# Side-chain replacements in a minibinder against an AP complex sigma subunit

A phenylalanine on a helix, flanked by glutamates, marks the binding site on the target, the AP complex subunit sigma from Cunninghamellaceae. The binder is a 67-residue, three-helix protein. All structures and binding outcomes described here come from prediction rather than experiment.

Target sequence: MISFVLIVNKTCQTRFAKYYTSKLSEDLPSFEHALGKKCVGRPQHHCLFFHYEGFDIVYRPYASLYVIVGSPADQENEFGVLEWIQLFVESMDIYFDKVTELDFVYQLEKVHMIMEEILPKGILGESNQERILEPLSQLQETPFESRS

Starting binder sequence: SLTMLMRRLFREAQRARSAGDAEGLEDVLRRFQEAVARGELASVDPDHLEEFDEMAPVLIERIKAQQ

Predicted complex (target, then binder):
Amino acid sequence: MISFVLIVNKTCQTRFAKYYTSKLSEDLPSFEHALGKKCVGRPQHHCLFFHYEGFDIVYRPYASLYVIVGSPADQENEFGVLEWIQLFVESMDIYFDKVTELDFVYQLEKVHMIMEEILPKGILGESNQERILEPLSQLQETPFESRS
Amino acid sequence: SLTMLMRRLFREAQRARSAGDAEGLEDVLRRFQEAVARGELASVDPDHLEEFDEMAPVLIERIKAQQ
Repeated sequence: MISFVLIVNKTCQTRFAKYYTSKLSEDLPSFEHALGKKCVGRPQHHCLFFHYEGFDIVYRPYASLYVIVGSPADQENEFGVLEWIQLFVESMDIYFDKVTELDFVYQLEKVHMIMEEILPKGILGESNQERILEPLSQLQETPFESRS
Repeated sequence: SLTMLMRRLFREAQRARSAGDAEGLEDVLRRFQEAVARGELASVDPDHLEEFDEMAPVLIERIKAQQ
């Protein structure tokens, strides 16, 4: 089970945060900034993982953003988390037609909708990538399909 | 952009990680490195090649430490 998804920009400002556990720091802004700073400060090699304060962290830089996923230590397959991050960024690009940081600022509700479709209740139990992507394809087509 | 070979190698790595199979993951890493050397993954995003090359050795050591 995933504990949180955090997305920060290059200055470690939070652009998205979703928590699936209540057992985190009482000062979430400080936690988010510190974790973001650690990810942004790592070498330019992508898609690294590390331990951070009892969590297994898998992250990926994406455009001007960093997608950061935390799970309890030794609970999730790091390759599976990485695949989920790839699914998430691809889904965002499909929905927003090449997503930008401004989409997180102005369309955050839609980002939450997509997150709920691809990570319901923080569970990576959905192993069929095609099945996960099918609802997102309908989101892209719904306004266009309803006109024809 | 992943090739069918890269997708297969990644799936095998996932299975080895889930099974706690350090030798299996070492074999996947070796076959990955050989495929890179033969140019068989030249169409794959270099960032994806680099991330696999960095992750696999660390995960091999984690599997061994848990045994």

That phenylalanine is target Phe79, and all three binder helices initially reach it. Nearby on the target lie Asn77, Glu78, Leu82, Glu83 and Gln86, with Phe49 and Arg60 on strands. Every replacement is in the binder, and each mutant is compared with the parent, the best design up to that point.

## H48F+K64R

Both positions lie in helix 3. His48 hydrogen-bonds to target Arg60, while Lys64 has no lasting target contact. In mutant H48F+K64R, predicted binding is enhanced, and this becomes the parent.

Phe48 gives up the hydrogen bond and rests against target Leu82, Glu83 and Gln86, while Arg64 stays off the interface. Binder Asp45 gains a salt bridge to target Arg60, and binder Arg62 loses its bridges to target Asp56 and Glu78. Added nonpolar contact at position 48 is the likely benefit, although neither replacement is tested alone.

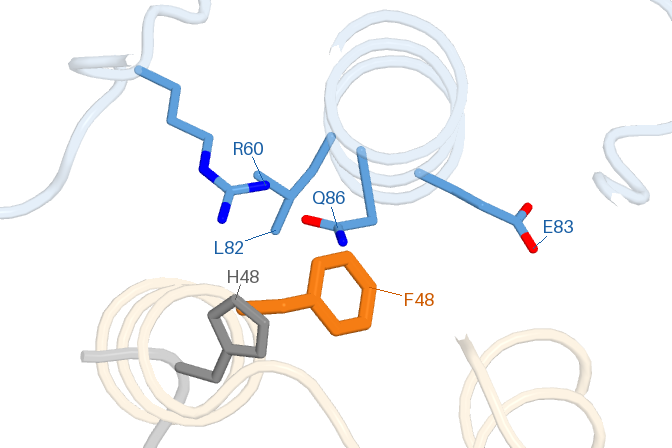
H48F beside target Arg60, Leu82, Glu83 and Gln86, with the old side chain gray, the new one orange and target residues blue. Here and below, any dashes link polar atoms that lie close in one sampled model; a bond that most other predictions lack is treated as absent in the text.

## R17F+A56V

Arg17 in helix 1 lies against target Asn77 and Phe79 and forms a salt bridge with Glu78. Ala56 in helix 3 also meets Phe79. Applied to the parent, R17F+A56V yields a far looser predicted binder.

The mutant cannot be placed reliably on the target. Phenylalanine cannot pair with a carboxylate, and valine may crowd the Phe79 ring, so either could be responsible.

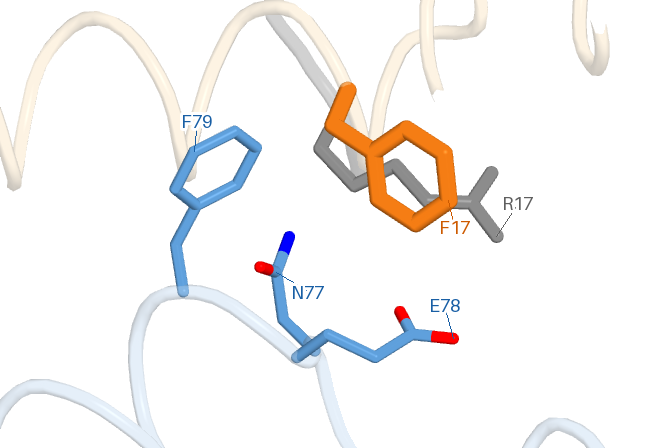
R17F with target Asn77, Glu78 and Phe79.

## F10Y+F52L+E54K+L59N

Phe10 in helix 1 contacts target Phe79, Leu82 and Glu83. From helix 3, Phe52 meets target Phe79, Glu54 meets His45, and Leu59 spans Phe49, Glu78 and Phe79. When all four replacements are modeled, the complex is strongly destabilized.

No dependable binding geometry emerges. Bringing a hydroxyl and an amide into the nonpolar surroundings of Phe79 is plausibly costly, but the individual effects cannot be separated.

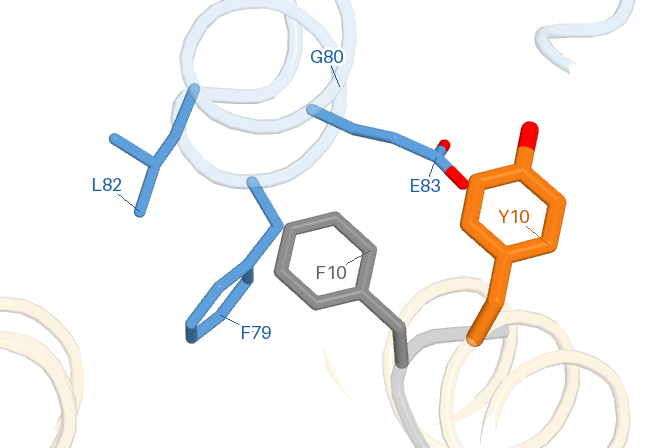
F10Y, overlaid on the parent's pose, with target Phe79, Gly80, Leu82 and Glu83.

## S1K

Ser1, at the binder's N terminus, only grazes target Glu90 and Gln129. S1K is expected to have essentially no effect on affinity, and the parent is kept.

Lys1 makes a backbone hydrogen bond with target Glu90. A contact at a presumably mobile, solvent-exposed chain end may be worth little.

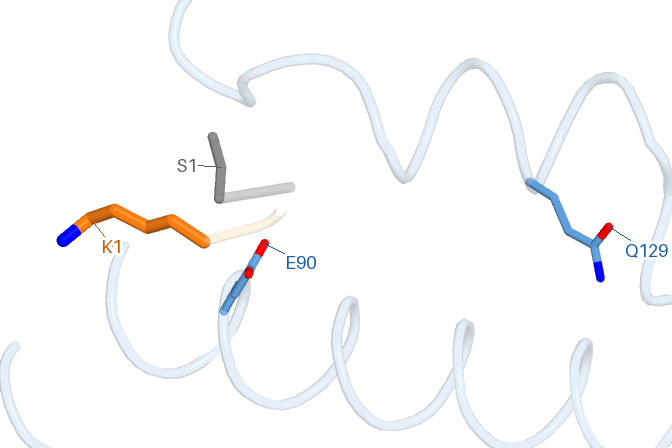
S1K with target Glu90 and Gln129.

## L25F

Leu25 reaches from helix 2 to target Phe79. Should L25F be adopted, the target is predicted to be held far more weakly.

The model gives no trustworthy arrangement of the complex. The replacement remains hydrophobic, which suggests a problem of shape: a rigid ring may not fit between the binder's helices and Phe79.

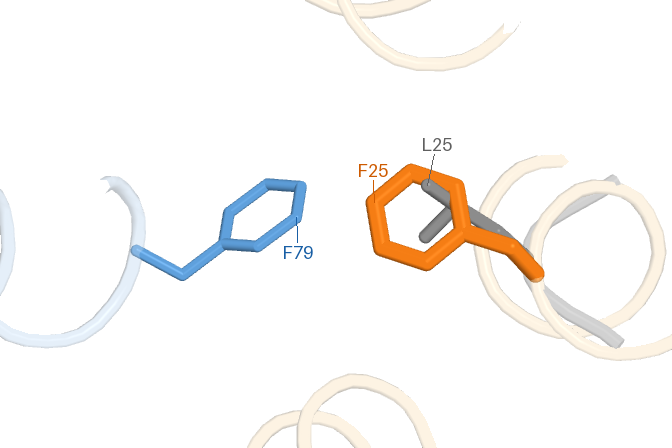
L25F, overlaid on the parent's pose, with target Phe79.

## L25N

The same leucine, in contact with target Phe79, is now exchanged for a polar residue of similar shape. In mutant L25N, computed binding is greatly diminished.

Again the binder's placement is uncertain. An amide here would probably lose water without finding hydrogen-bond partners. Together, the two mutants suggest that position 25 needs both moderate size and nonpolar character.

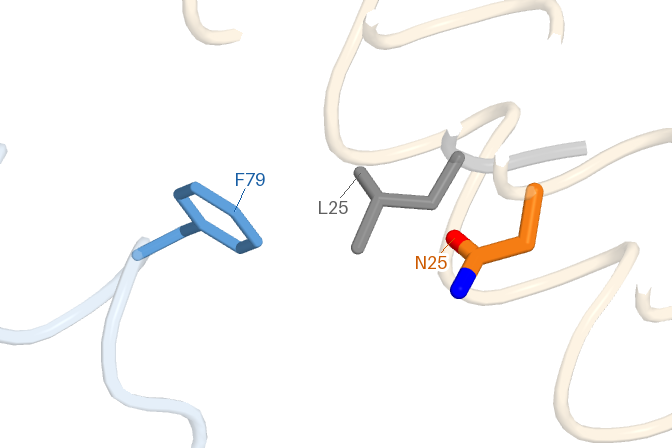
L25N, overlaid on the parent's pose, with target Phe79.

## F52M

Phe52 in helix 3 sits against the ring of target Phe79. F52M yields a much looser predicted binder.

No reliable complex is obtained, so there are no new contacts to explain the loss. Methionine's flexible chain may sit poorly in this space, but the result does not establish that a ring is required.

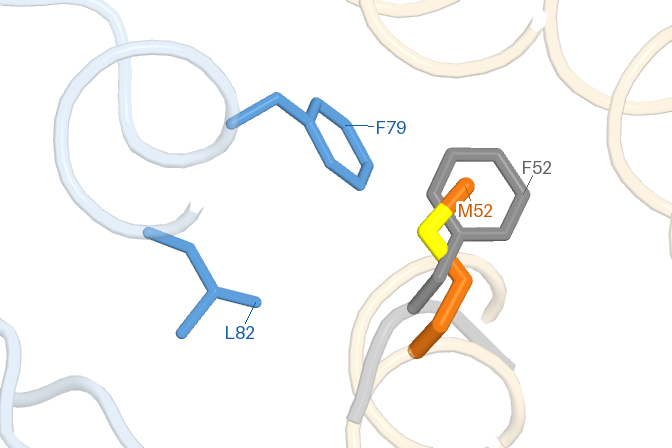
F52M with target Phe79 and Leu82.

## F10L

Phe10 in helix 1 touches target Phe79, Leu82 and Glu83. When F10L is modeled, the complex is greatly stabilized, and the mutant becomes the parent.

Leu10 retains only the Glu83 contact. Binder Phe52 now reaches target Leu82, while binder Phe48 loses Glu83 and binder Glu51 loses its salt bridge to target Arg60. The gain belongs to this single replacement, yet the contacts do not readily explain it. One possibility is that leucine relieves crowding among the aromatic rings around Phe79.

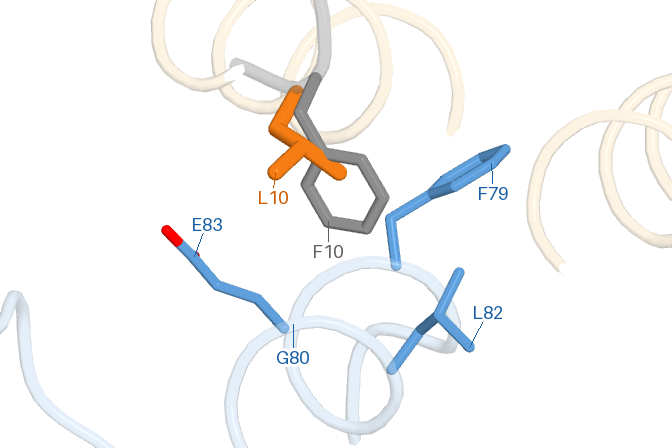
F10L with target Phe79, Gly80, Leu82 and Glu83.

## L9F

Leu9 in helix 1 makes no persistent contact with the target. No appreciable effect on affinity is expected from L9F, and it is not retained.

Phe9 also stays clear of the target, which probably explains the tolerance. Small shifts elsewhere, including a restored salt bridge from binder Glu51 to target Arg60, bring no net benefit.

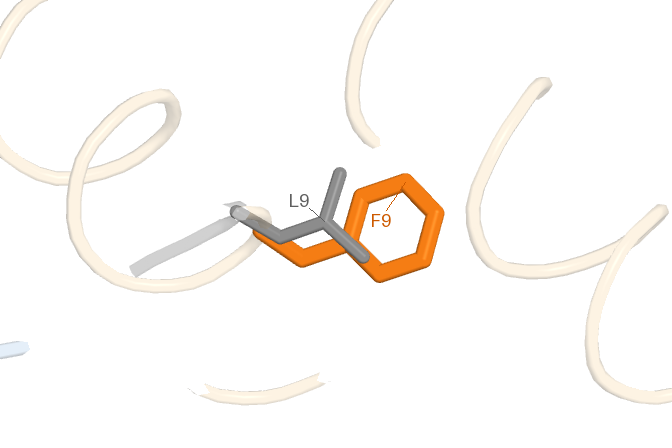
L9F, with no target residue close enough to be drawn.

## E50G+E51D+E54A+P57K

All four positions belong to helix 3. Glu50 hydrogen-bonds to target His45, Glu51 lies against target Leu48, Arg60 and Leu82, and Glu54 brushes the loop around His45. Pro57 is off the interface. With this set adopted, the target is predicted to be held more tightly, and the mutant becomes the parent.

Asp51 forms a salt bridge with target Arg60 while still meeting Leu48 and Leu82. Gly50 and Lys57 make no stable contact, and Ala54 only skims His45. Binder Phe48 adds target Arg60 and Glu83, although binder Arg11 loses a salt bridge to Glu83. The shorter acid may be better positioned, and removing a proline may steady the helix. Less negative charge could also suit this acidic site, but no replacement can be credited individually.

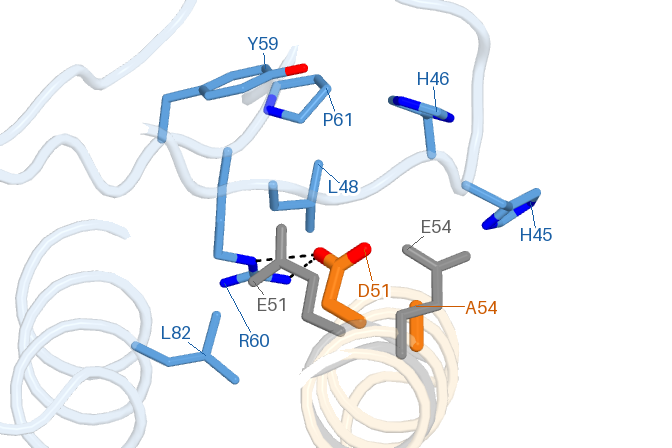
E51D+E54A with target His45, Leu48, Arg60 and Leu82.

## F48N+F52M

Phe48 now covers target Arg60, Leu82, Glu83 and Gln86, and Phe52 contacts target Phe79. In mutant F48N+F52M, predicted binding is sharply diminished.

Asn48 offers only a hydrogen bond to Arg60, and Met52 still meets Phe79. Binder Leu2 and Leu10 both leave target Glu83. Losing the broad nonpolar contact at position 48 probably hurts, but F52M was already unfavorable alone in an earlier parent.

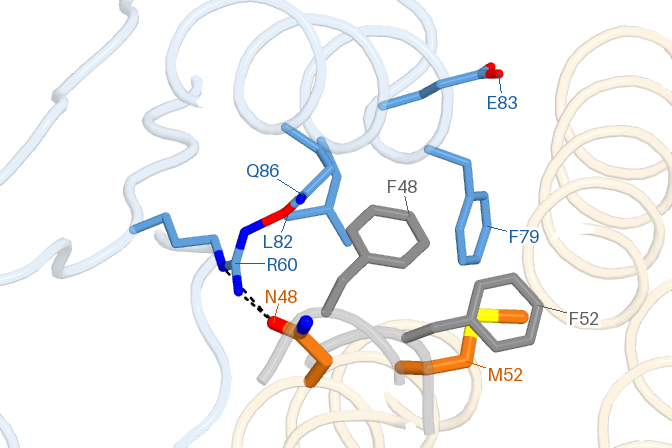
F48N+F52M with target Arg60, Phe79, Leu82, Glu83 and Gln86.

## F52A+A54D

Phe52 adjoins target Phe79, and Ala54 lies at the fringe of target His45. F52A+A54D yields a binder predicted to be about equivalent to the parent, which is kept.

Ala52 has only slight contact with target Phe79 and Leu82, and Asp54 has no consistent partner. The ring at position 52 thus appears dispensable in this setting. The contacts do not reveal why alanine is tolerated here when methionine fares so badly.

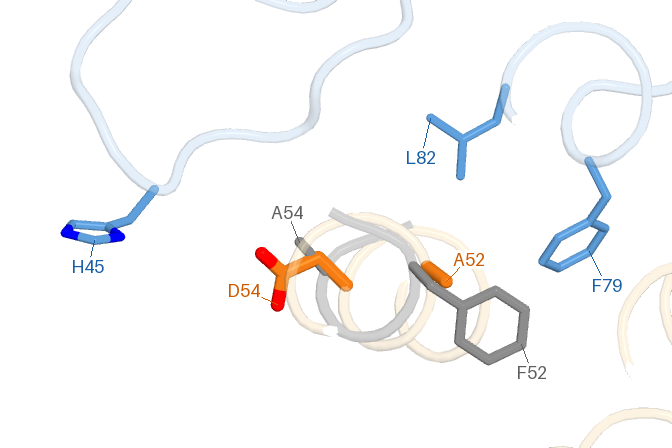
F52A+A54D with target His45, Phe79 and Leu82.

## R17N+F48H+D51N+F52A

Arg17 and Asp51 form salt bridges with target Glu78 and Arg60, respectively. Phe48 spans the patch around target Leu82, and Phe52 meets Phe79. When the four replacements are modeled together, the complex is destabilized.

Asn17 hydrogen-bonds to target Asn77 and Glu78, and Asn51 to the backbone of target Cys47. His48 keeps only Leu82 and Gln86, and Ala52 again makes marginal contact. Since F52A was tolerated in the preceding mutant, the likelier costs are the exchange of salt bridges for neutral hydrogen bonds and the reduced coverage at position 48.

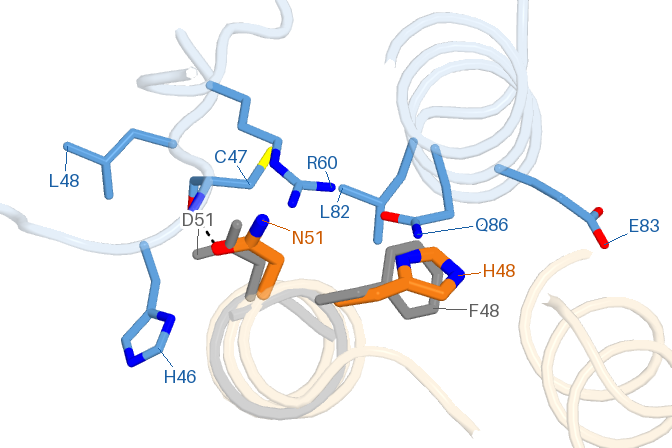
F48H+D51N with target Cys47, Arg60, Leu82, Glu83 and Gln86.

## L2I+R17Q+L25F+F52R

Leu2, near the N terminus, rests on target Glu83 and Gln86. Arg17 pairs with target Glu78 and, like Leu25 and Phe52, borders Phe79. The expected effect of these replacements on affinity is severely detrimental.

The mutant finds no well-defined position on the target. L25F, very unfavorable alone, may suffice to explain this. Removing the charge at position 17 and introducing one beside Phe79 at position 52 could add to the damage.

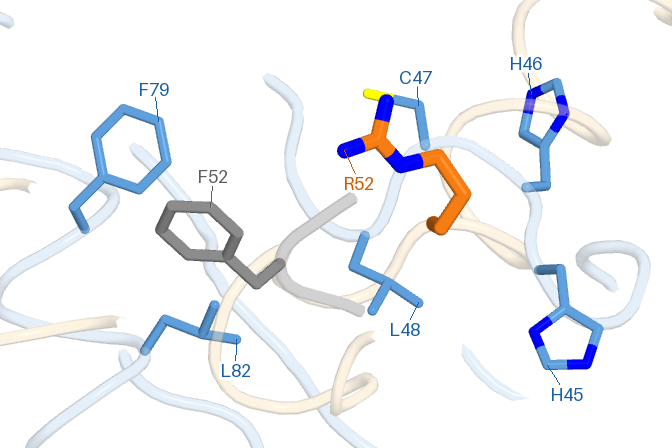
F52R, overlaid on the parent's pose, with target His45, Leu48, Phe79 and Leu82.

## A13K

Ala13 in helix 1 presents its methyl group to target Phe79. Should A13K be adopted, the target is expected to be held much more weakly.

The predicted placement becomes unreliable. Although target Glu78 is nearby, there is probably no room for a long, charged side chain so close to the ring.

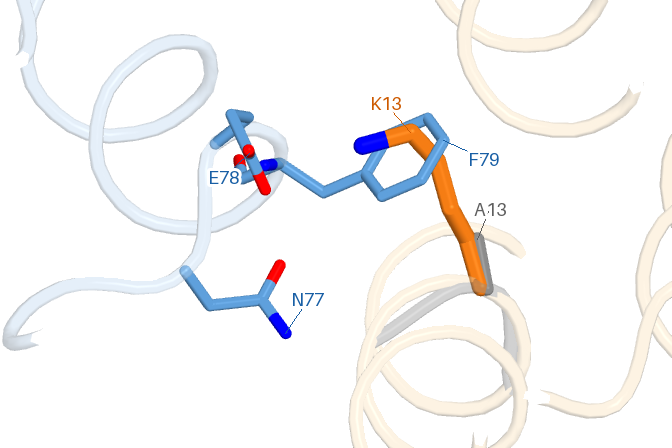
A13K, overlaid on the parent's pose, with target Asn77, Glu78 and Phe79.

## A13E+F52M

Ala13 and Phe52 approach target Phe79 from helices 1 and 3. In mutant A13E+F52M, modeled binding is greatly diminished.

No credible complex results. A poor outcome with either charge at position 13 is consistent with a tight, nonpolar space, although F52M could account for this one by itself.

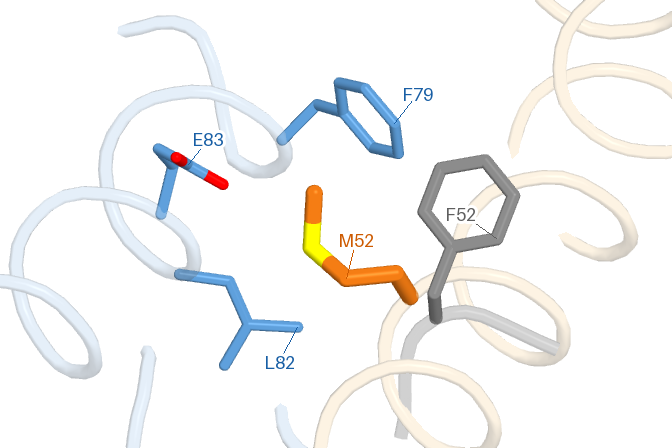
F52M with target Phe79, Leu82 and Glu83.

## R7E+L10F+F48L+F52L

In helix 1, Arg7 grazes target Glu83 and Leu10 lies against it. In helix 3, Phe48 covers target Arg60, Leu82, Glu83 and Gln86, and Phe52 meets Phe79. Applied to the parent, this set yields a looser predicted binder.

Phe10 regains target Phe79 and Leu82, but Leu48 loses Glu83, Leu52 makes only glancing contact, and binder Asp45 loses its hydrogen bond to target Gln86. Glu7 puts a like charge near Glu83. Reversing the favorable F10L plausibly contributes, though its share is unknown.

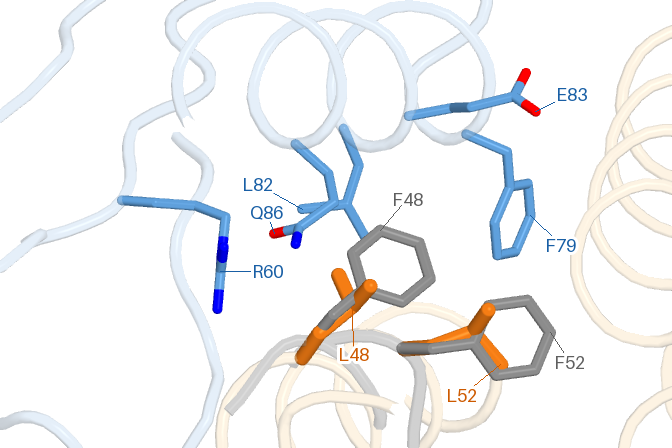
F48L+F52L with target Arg60, Phe79, Leu82, Glu83 and Gln86.

## The best design and the preferences of the site

The best design carries F10L+H48F+E50G+E51D+E54A+P57K+K64R. It is predicted to bind far better than the starting binder, with a confidently modeled interface.

Final binder sequence: SLTMLMRRLLREAQRARSAGDAEGLEDVLRRFQEAVARGELASVDPDFLGDFDAMAKVLIERIRAQQ

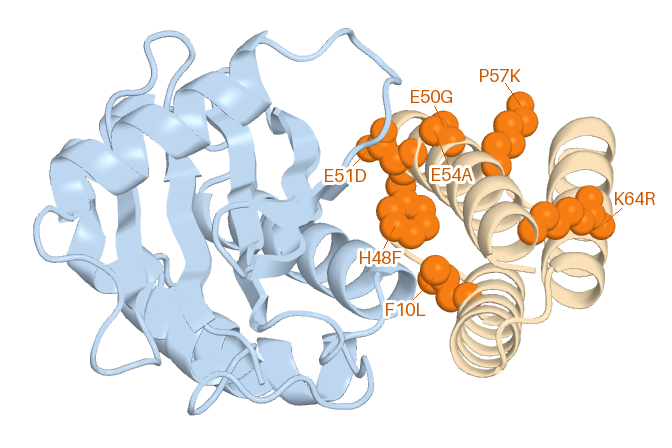
The final complex, with the target pale blue, the binder pale orange and side chains that differ from the start as orange spheres.

The predictions favor a close but uncrowded nonpolar enclosure for target Phe79, with a small residue at binder position 13 and leucine at 25. Leucine is also clearly preferred to phenylalanine at neighboring position 10. Binder Met55, Ala56 and Leu59 complete the enclosure, and Met55, Val58 and Leu59 cover target Phe49, though none of these is tested alone. Position 52 accepts phenylalanine or, in one combination, alanine.

Around this center, the best-scoring arrangement has phenylalanine at binder position 48 over target Leu82 and Gln86, Asp51 paired with target Arg60, and Arg17 paired with target Glu78. Support for these comes only from combined replacements. Binder Gln14 and Ser18 supply hydrogen bonds to target Asn77.

The predictions disfavor long, charged side chains at binder position 13, an aromatic or polar residue at 25, and methionine at 52. The replacements tried at positions 1 and 9, away from the center of the site, offer no expected gain.